The target, the bacterial ribonuclease VapC: MVLVDTSVWIDFFNSQENEKVSQLKEAISNNEDIAICGVILTEVLQGIKNKKEYELVKEIFESLSYLEMNKIIFTDAANIYRNLRKAGITIRKPVDCMIASVAMNYKIALIHNDKDFDPIEEKLNLIQY

The starting design, a 63-residue minibinder: QEDGDQVEILAKLFIRRIKKVRRRSERKGNKKSFKKQVAYLFERFLALSKIIAKKEKKKKKKQ

Structure prediction before any mutation:
Amino acid sequence: MVLVDTSVWIDFFNSQENEKVSQLKEAISNNEDIAICGVILTEVLQGIKNKKEYELVKEIFESLSYLEMNKIIFTDAANIYRNLRKAGITIRKPVDCMIASVAMNYKIALIHNDKDFDPIEEKLNLIQY
Amino acid sequence: QEDGDQVEILAKLFIRRIKKVRRRSERKGNKKSFKKQVAYLFERFLALSKIIAKKEKKKKKKQ
């Protein structure tokens, strides 16, 4: 099972070609279980202006595993943010800590194309894909 | 690059969706509902693949 971040989904649906989109395509082709969480779902869908495309992407996301976010995941996300701040690192988007917390609590790799995850991977137990 | 690469990946995702719908239909024993849902999902797949293929062609022309 692999968690796929918002940035990679946006690039995939926009037909962008990069290493992370290739990793997503390979995971799908290898019958790997592909996961999202509520924050990722919201961020992807809110960025789609075309109503027809919005409904179609929403339908394709029904094929994925949906990982629930509970109080422990949200508390751990806050701890991730606090730990990095103590090390002099400020995460620009608090939702990135929430996404990292999901991946770490479920013990799965994250596919992402957002540099804000790099310090989480380097200093904590976030698994790279 | 072929326009079919992205469409093939989308097809695999819609096949996963159809399999989930089939498993639910088998527990409920409603074949008419399953066939209707499959036809609906296939139409959705074709519509999305056209949108994605248009984006892929537009990107290639820009480089």
């Amino acid at each position: 099972m692999v968690l796929v971040d918002t940035s990679v989904w946006i690039d995939f649906f926009n037909s962008q070609e990069n290493e992370k989109v290739s990793q997503l395509k390979e995971a799908i082709s290898n019958n790997e279980d592909i996961a999202i969480c509520g924050v990722i779902l919201t961020e992807v869908l809110q960025g789609i202006k075309n109503k027809k495309e919005y409904e179609l992407v929403k339908e394709i996301f029904e094929s994925l595993s949906y990982l629930e976010m509970n109080k422990i995941i949200f508390t751990d996300a806050a701890n991730i943010y606090r730990n990095l701040r103590k090390a002099g690192i400020t995460i620009r988007k608090p939702v990135d800590c929430m996404i990292a917390s999901v991946a770490m609590n479920y013990k799965i790799a994250l596919i992402h194309n957002d540099k804000d995850f790099d310090p989480i991977e380097e200093k904590l137990n976030l698994i790279q894909y | 690059q072929e326009d079919g690469d992205q469409v093939e990946i989308l097809a695999k995702l819609f096949i996963r969706r159809i399999k989930k719908v089939r498993r639910r239909s088998e527990r409920k024993g409603n074949k008419k509902s399953f066939k209707k849902q499959v036809a609906y999902l296939f139409e959705r797949f074709l519509a999305l693949s056209k949108i994605i293929a248009k984006k892929e062609k537009k990107k290639k022309k820009k480089q």

The site is a largely helical surface where target F12, F13, I28, L56 and I60 form a hydrophobic patch, bordered by glutamates and the S15–E17 loop. The binder covers it with two helices. All structures and binding effects described here are computed, not measured.

## Trial 1: K55N

Binder K55, in helix 2, hydrogen-bonds to target N14 and the F13 backbone and forms a salt bridge with E53. Can asparagine stand in?

Prediction: K55N underperforms the starting design in silico, and its placement becomes uncertain. Short, neutral asparagine probably lacks the reach and charge these partners need.

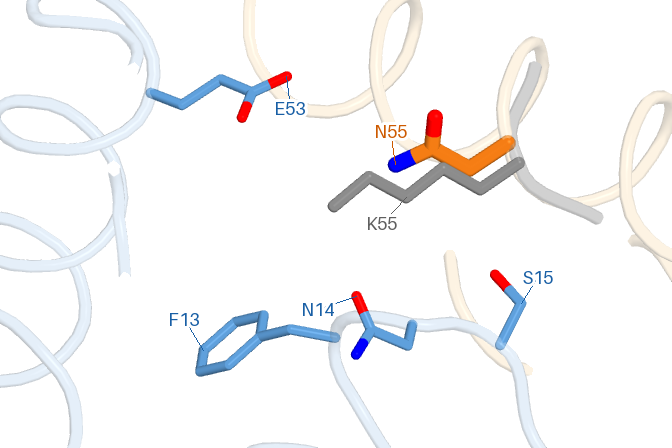
K55N near target F13, N14, S15 and E53, with the old side chain gray, the new one orange and target residues blue. Dashes in these pictures mark polar contacts in a single prediction; a bond that most other predictions lack is treated as absent in the text.

## Trial 2: I9L and L48R

Binder I9, in helix 1, rests against target F12, K25 and I28, while binder L48, in helix 2, touches target L56. What happens when both change?

Prediction: The pair scores far below the starting design, with no reliable binding mode. Arginine may bring charge into a greasy region, but either mutation could be responsible.

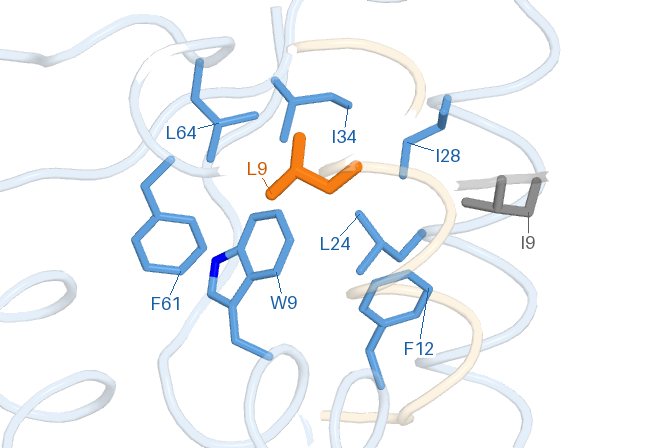
I9L overlaid on the earlier pose, near target F12, I28 and their neighbors.

## Trial 3: L10S

Binder L10 leans on the ring of target F12. How does serine compare?

Prediction: L10S is expected to reduce affinity sharply, and the model cannot dock it with confidence. Small, polar serine likely leaves the ring poorly covered.

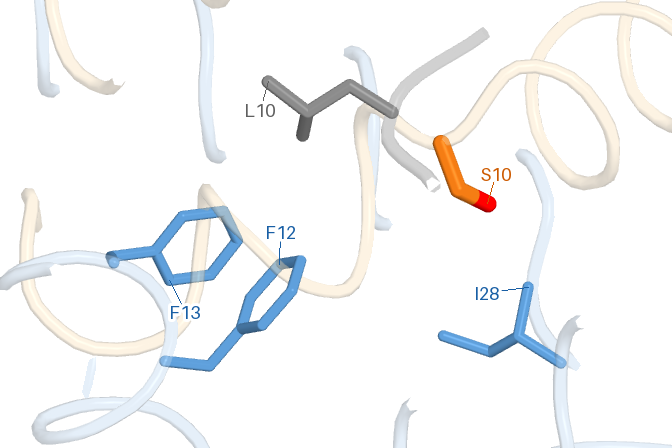
L10S overlaid on the earlier pose, with target F12, F13 and I28.

## Trial 4: K12P

Binder K12 only grazes target I28 and S29. What does proline do here?

Prediction: K12P scores far below the starting design and has no dependable pose. With so little contact to lose, the likely cause is proline distorting helix 1, since it cannot donate a backbone hydrogen bond.

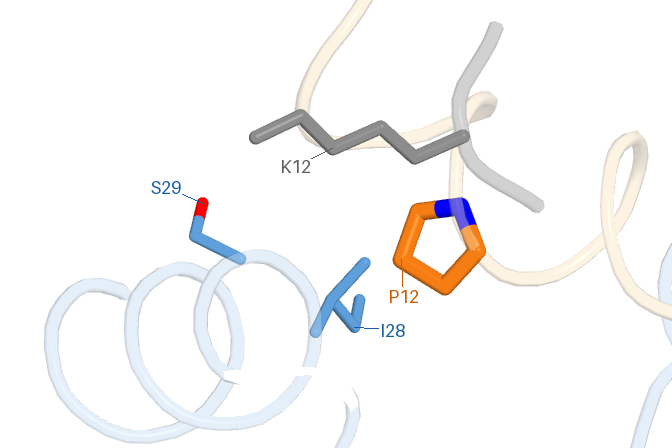
K12P overlaid on the earlier pose, beside target I28 and S29.

## Trial 5: L10Q and L13Y

Binder L10 covers target F12, and binder L13 sits against target I28 and I60. Do glutamine and tyrosine suit these places?

Prediction: This variant underperforms heavily in silico, its position unresolved. Glutamine adds polarity to the patch and tyrosine may crowd it, though their effects cannot be separated.

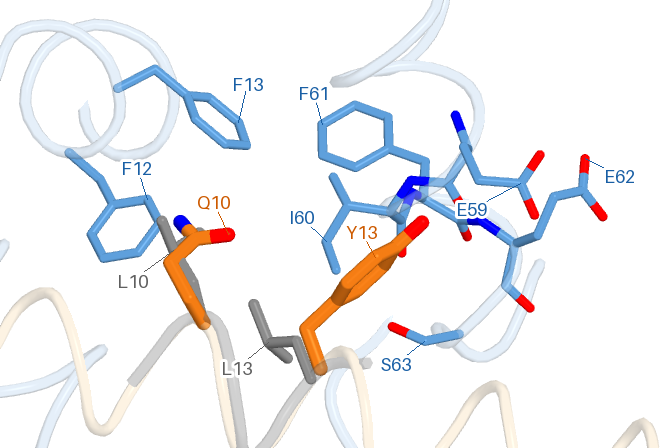
L10Q and L13Y overlaid on the earlier pose, with target F12, F13 and E59 through S63.

## Trial 6: A47L

Binder A47, in helix 2, touches target L56. What follows from a larger hydrophobic side chain?

Prediction: A47L is expected to reduce affinity, and no trustworthy pose emerges. The helix may lie too close to the target here to admit leucine.

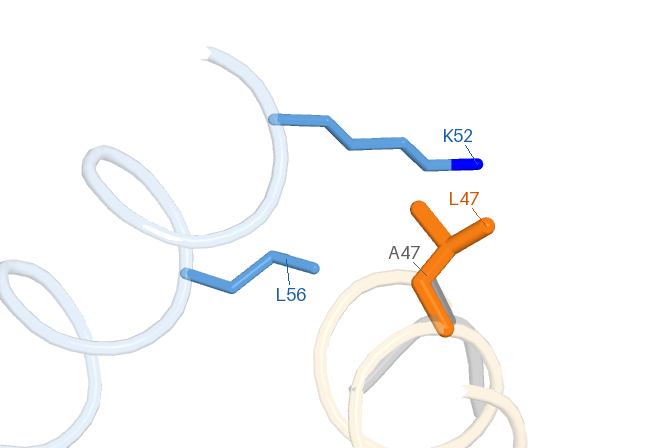
A47L overlaid on the earlier pose, near target K52 and L56.

## Trial 7: I52M

Binder I52, in helix 2, contacts target F13 and shares a backbone hydrogen bond with S15. How does methionine fare?

Prediction: I52M outperforms the starting design in silico and becomes the running best. M52 keeps both interactions and also reaches target F12, probably because its long, flexible chain fits against both rings. Elsewhere, binder K55 settles against target N14, and binder F14 leaves target I60.

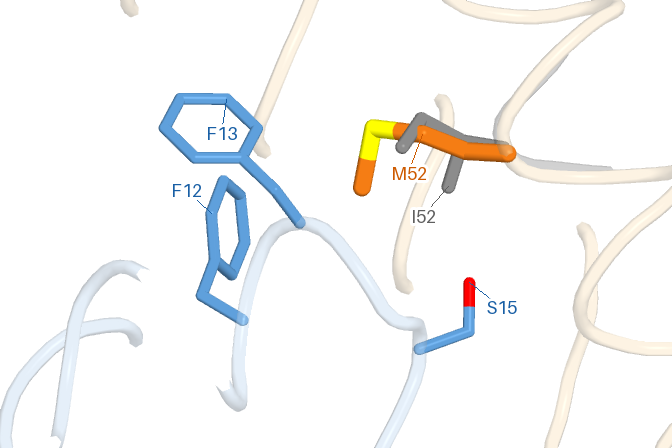
I52M with target F12, F13 and S15.

## Trial 8: K20L

Binder K20, in helix 1, touches target S63 and hydrogen-bonds to the backbone from E62 to L64. Can leucine take its place?

Prediction: K20L scores below the running best. L20 merely brushes target E62 and S63. Losing the amino group that bonds to exposed backbone carbonyls is the likely cost.

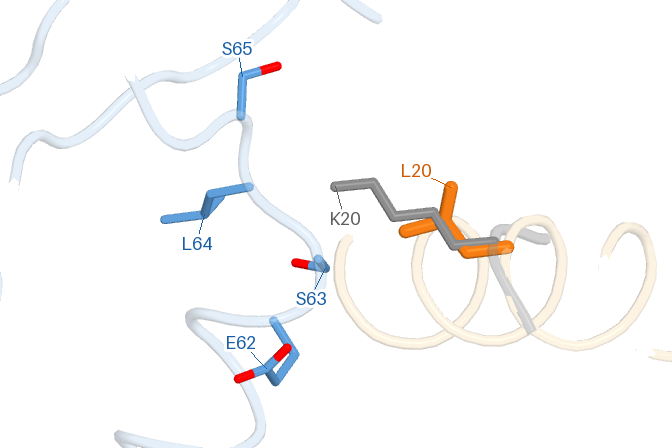
K20L with target E62, S63, L64 and S65.

## Trial 9: L48M

Binder L48 packs against target L56. What changes with methionine?

Prediction: L48M is expected to enhance affinity and joins I52M in the running best. M48 retains target L56 and adds F13, E53, V57 and I60. Its unbranched chain appears to extend into a hydrophobic recess that leucine leaves unfilled.

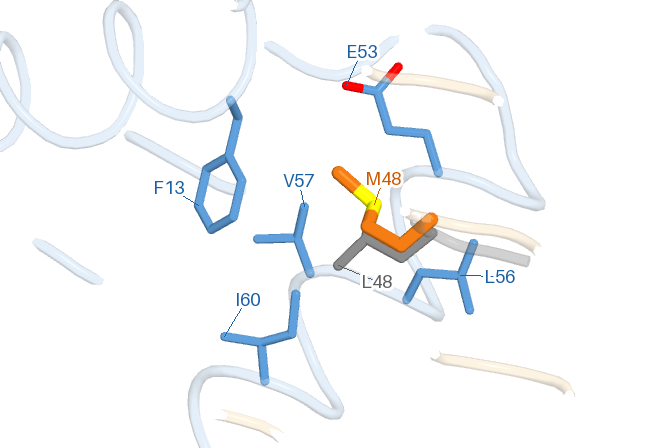
L48M among target F13, E53, L56, V57 and I60.

## Trial 10: I9V and F14I

Binder I9 touches target F12, K25 and I28, while binder F14, also in helix 1, now has no consistent partner. What do two smaller side chains do?

Prediction: Together they score far below the running best. V9 keeps the same partners and I14 gains target L56 and I60, so their contacts do not explain the drop. Helix 2 may shift, since binder A47 loses target L56 and binder M48 loses target I60. Neither mutation can be singled out.

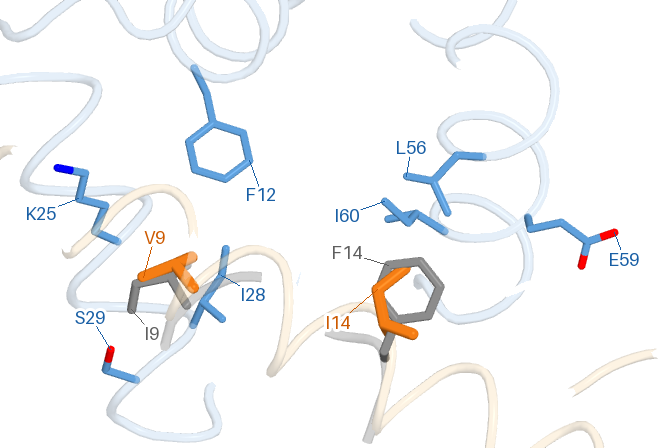
I9V and F14I with target F12, K25, I28, S29, L56, E59 and I60.

## Trial 11: M52I

Binder M52 spans target F12 and F13, its backbone bonded to S15. With M48 present, how does a return to isoleucine compare?

Prediction: M52I underperforms the running best by a wide margin in silico. I52 only skims target F13 and S15, suggesting that a shorter, branched chain cannot fill the space beside the rings.

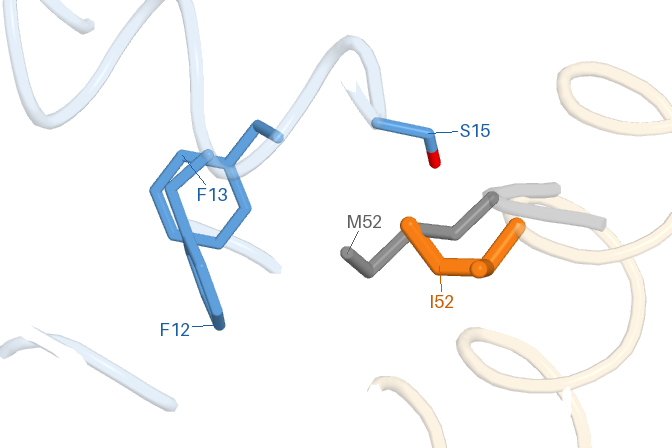
M52I beside target F12, F13 and S15.

## Trial 12: L13E

Binder L13 lies against target I28. What is the effect of glutamate?

Prediction: A large loss of affinity is expected, and the pose becomes uncertain. Burying a carboxylate against hydrophobic surface is probably costly.

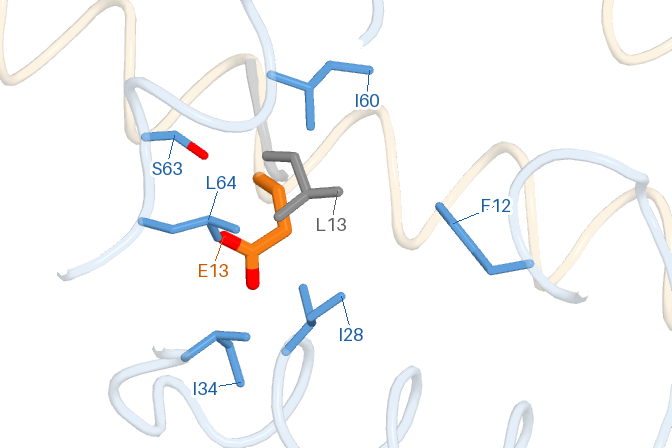
L13E overlaid on the earlier pose, with target F12, I28, I34, I60, S63 and L64.

## Trial 13: Y40N and M52L

Binder Y40, in helix 2, hardly meets target E59, whereas binder M52 contacts target F12, F13 and S15. How do asparagine and leucine perform?

Prediction: The combination scores far below the running best. N40 has no lasting contact, and L52 loses both rings, just grazing target S15. This fits a preference for methionine at binder position 52, although Y40N may contribute.

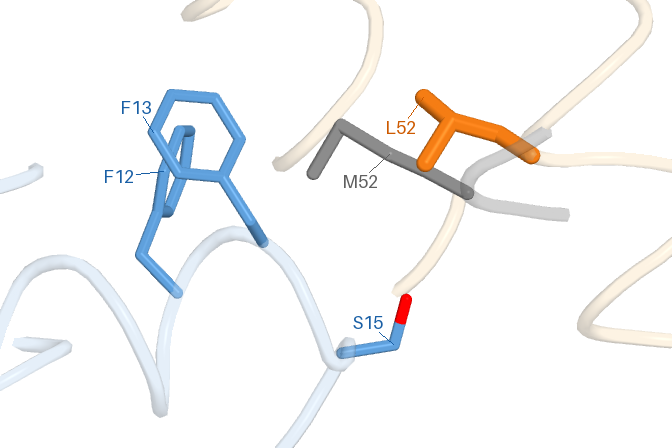
M52L with target F12, F13 and S15.

## Trial 14: Q6N and K59R

In the running best, binder Q6, in helix 1, touches and hydrogen-bonds to target S15. Binder K59, in helix 2, only skirts the target's S15–E17 loop. What do these conservative mutations do?

Prediction: The pair outperforms the running best in silico, and both are carried forward. N6 hydrogen-bonds to target K25 instead. R59 bonds to the backbone of target S15, lies against Q16 and E17, and forms a salt bridge with E17. Arginine's broad charged tip plausibly suits this loop, but the credit cannot be divided.

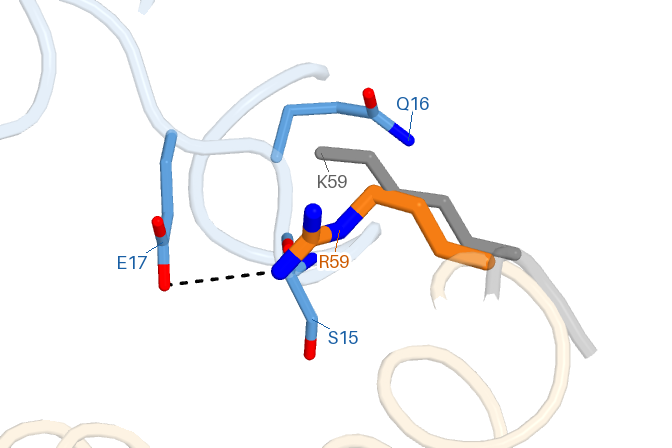
K59R with target S15, Q16 and E17.

## Trial 15: G4L

Binder G4, early in helix 1, makes no regular contact with the target. Does leucine make a difference?

Prediction: G4L scores about level with the running best and is not kept. L4 finds no stable partner either, so the position seems peripheral.

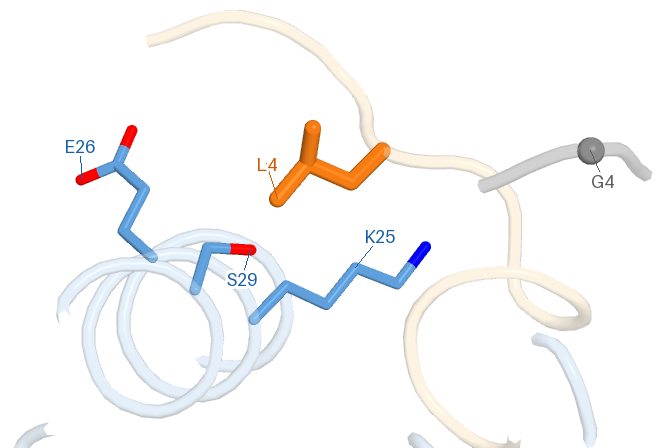
G4L near target K25, E26 and S29, with the old binder overlaid on the new pose.

## Trial 16: D3E

Binder D3, near the start of helix 1, has no persistent target contact. What does a longer acidic side chain do?

Prediction: Affinity is expected to stay much the same, and the running best stands. E3 also stays clear of the target. Binder E2 moves away from the like-charged target E17, without evident benefit.

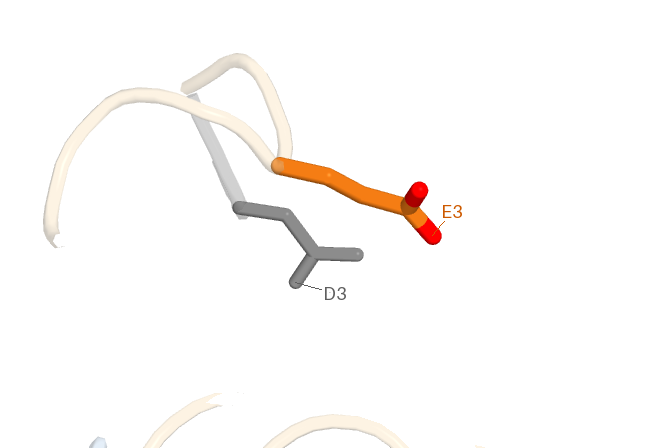
D3E, with no target residue close enough to draw.

## Trial 17: R17N

Binder R17, in helix 1, forms a salt bridge with target E59, bonds to its backbone, and touches E62 and S63. Can asparagine fill this role?

Prediction: R17N underperforms in silico. N17 keeps the packing and bonds to the backbone of target E59 and S63, but the salt bridge disappears. Nearby contacts also rearrange, yet positive charge probably matters on this acidic edge.

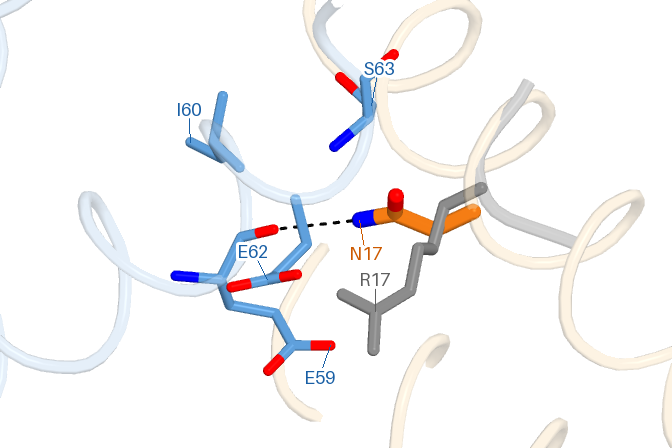
R17N with target E59, I60, E62 and S63.

## What VapC asks of a binder

The overall best comes from trial 14 and carries Q6N, L48M, I52M and K59R. It scores far above the starting design and has a confidently modelled interface.

Its sequence: QEDGDNVEILAKLFIRRIKKVRRRSERKGNKKSFKKQVAYLFERFLAMSKIMAKKEKKRKKKQ

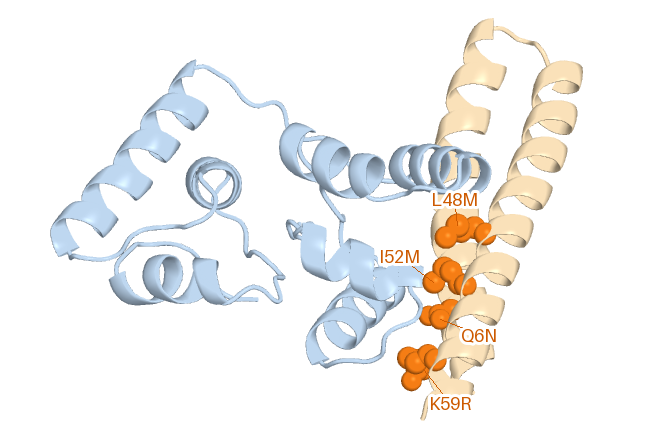
The final complex, with the target pale blue, the binder pale orange and side chains that differ from the start as orange spheres.

The predictions favor a closely fitted hydrophobic center. Methionines at binder positions 48 and 52 reach target F12, F13 and the surface from L56 to I60. Binder L10 and L13 cover target F12 and I28, helped by I9, which was never changed alone. Small A47 suits the close approach to target L56.

Around the rim, the predictions favor long, positive side chains: binder R17 for target E59, K55 for target E53 and N14, and K20 for the target backbone around S63. Binder R59, facing target E17, is favored together with N6. Binder positions 3 and 4 appear tolerant.

The changes to avoid, by these predictions, are polar or charged residues at binder positions 10 and 13, extra bulk at 47, branched replacements for M52, proline within helix 1, and short neutral substitutes for R17, K20 or K55.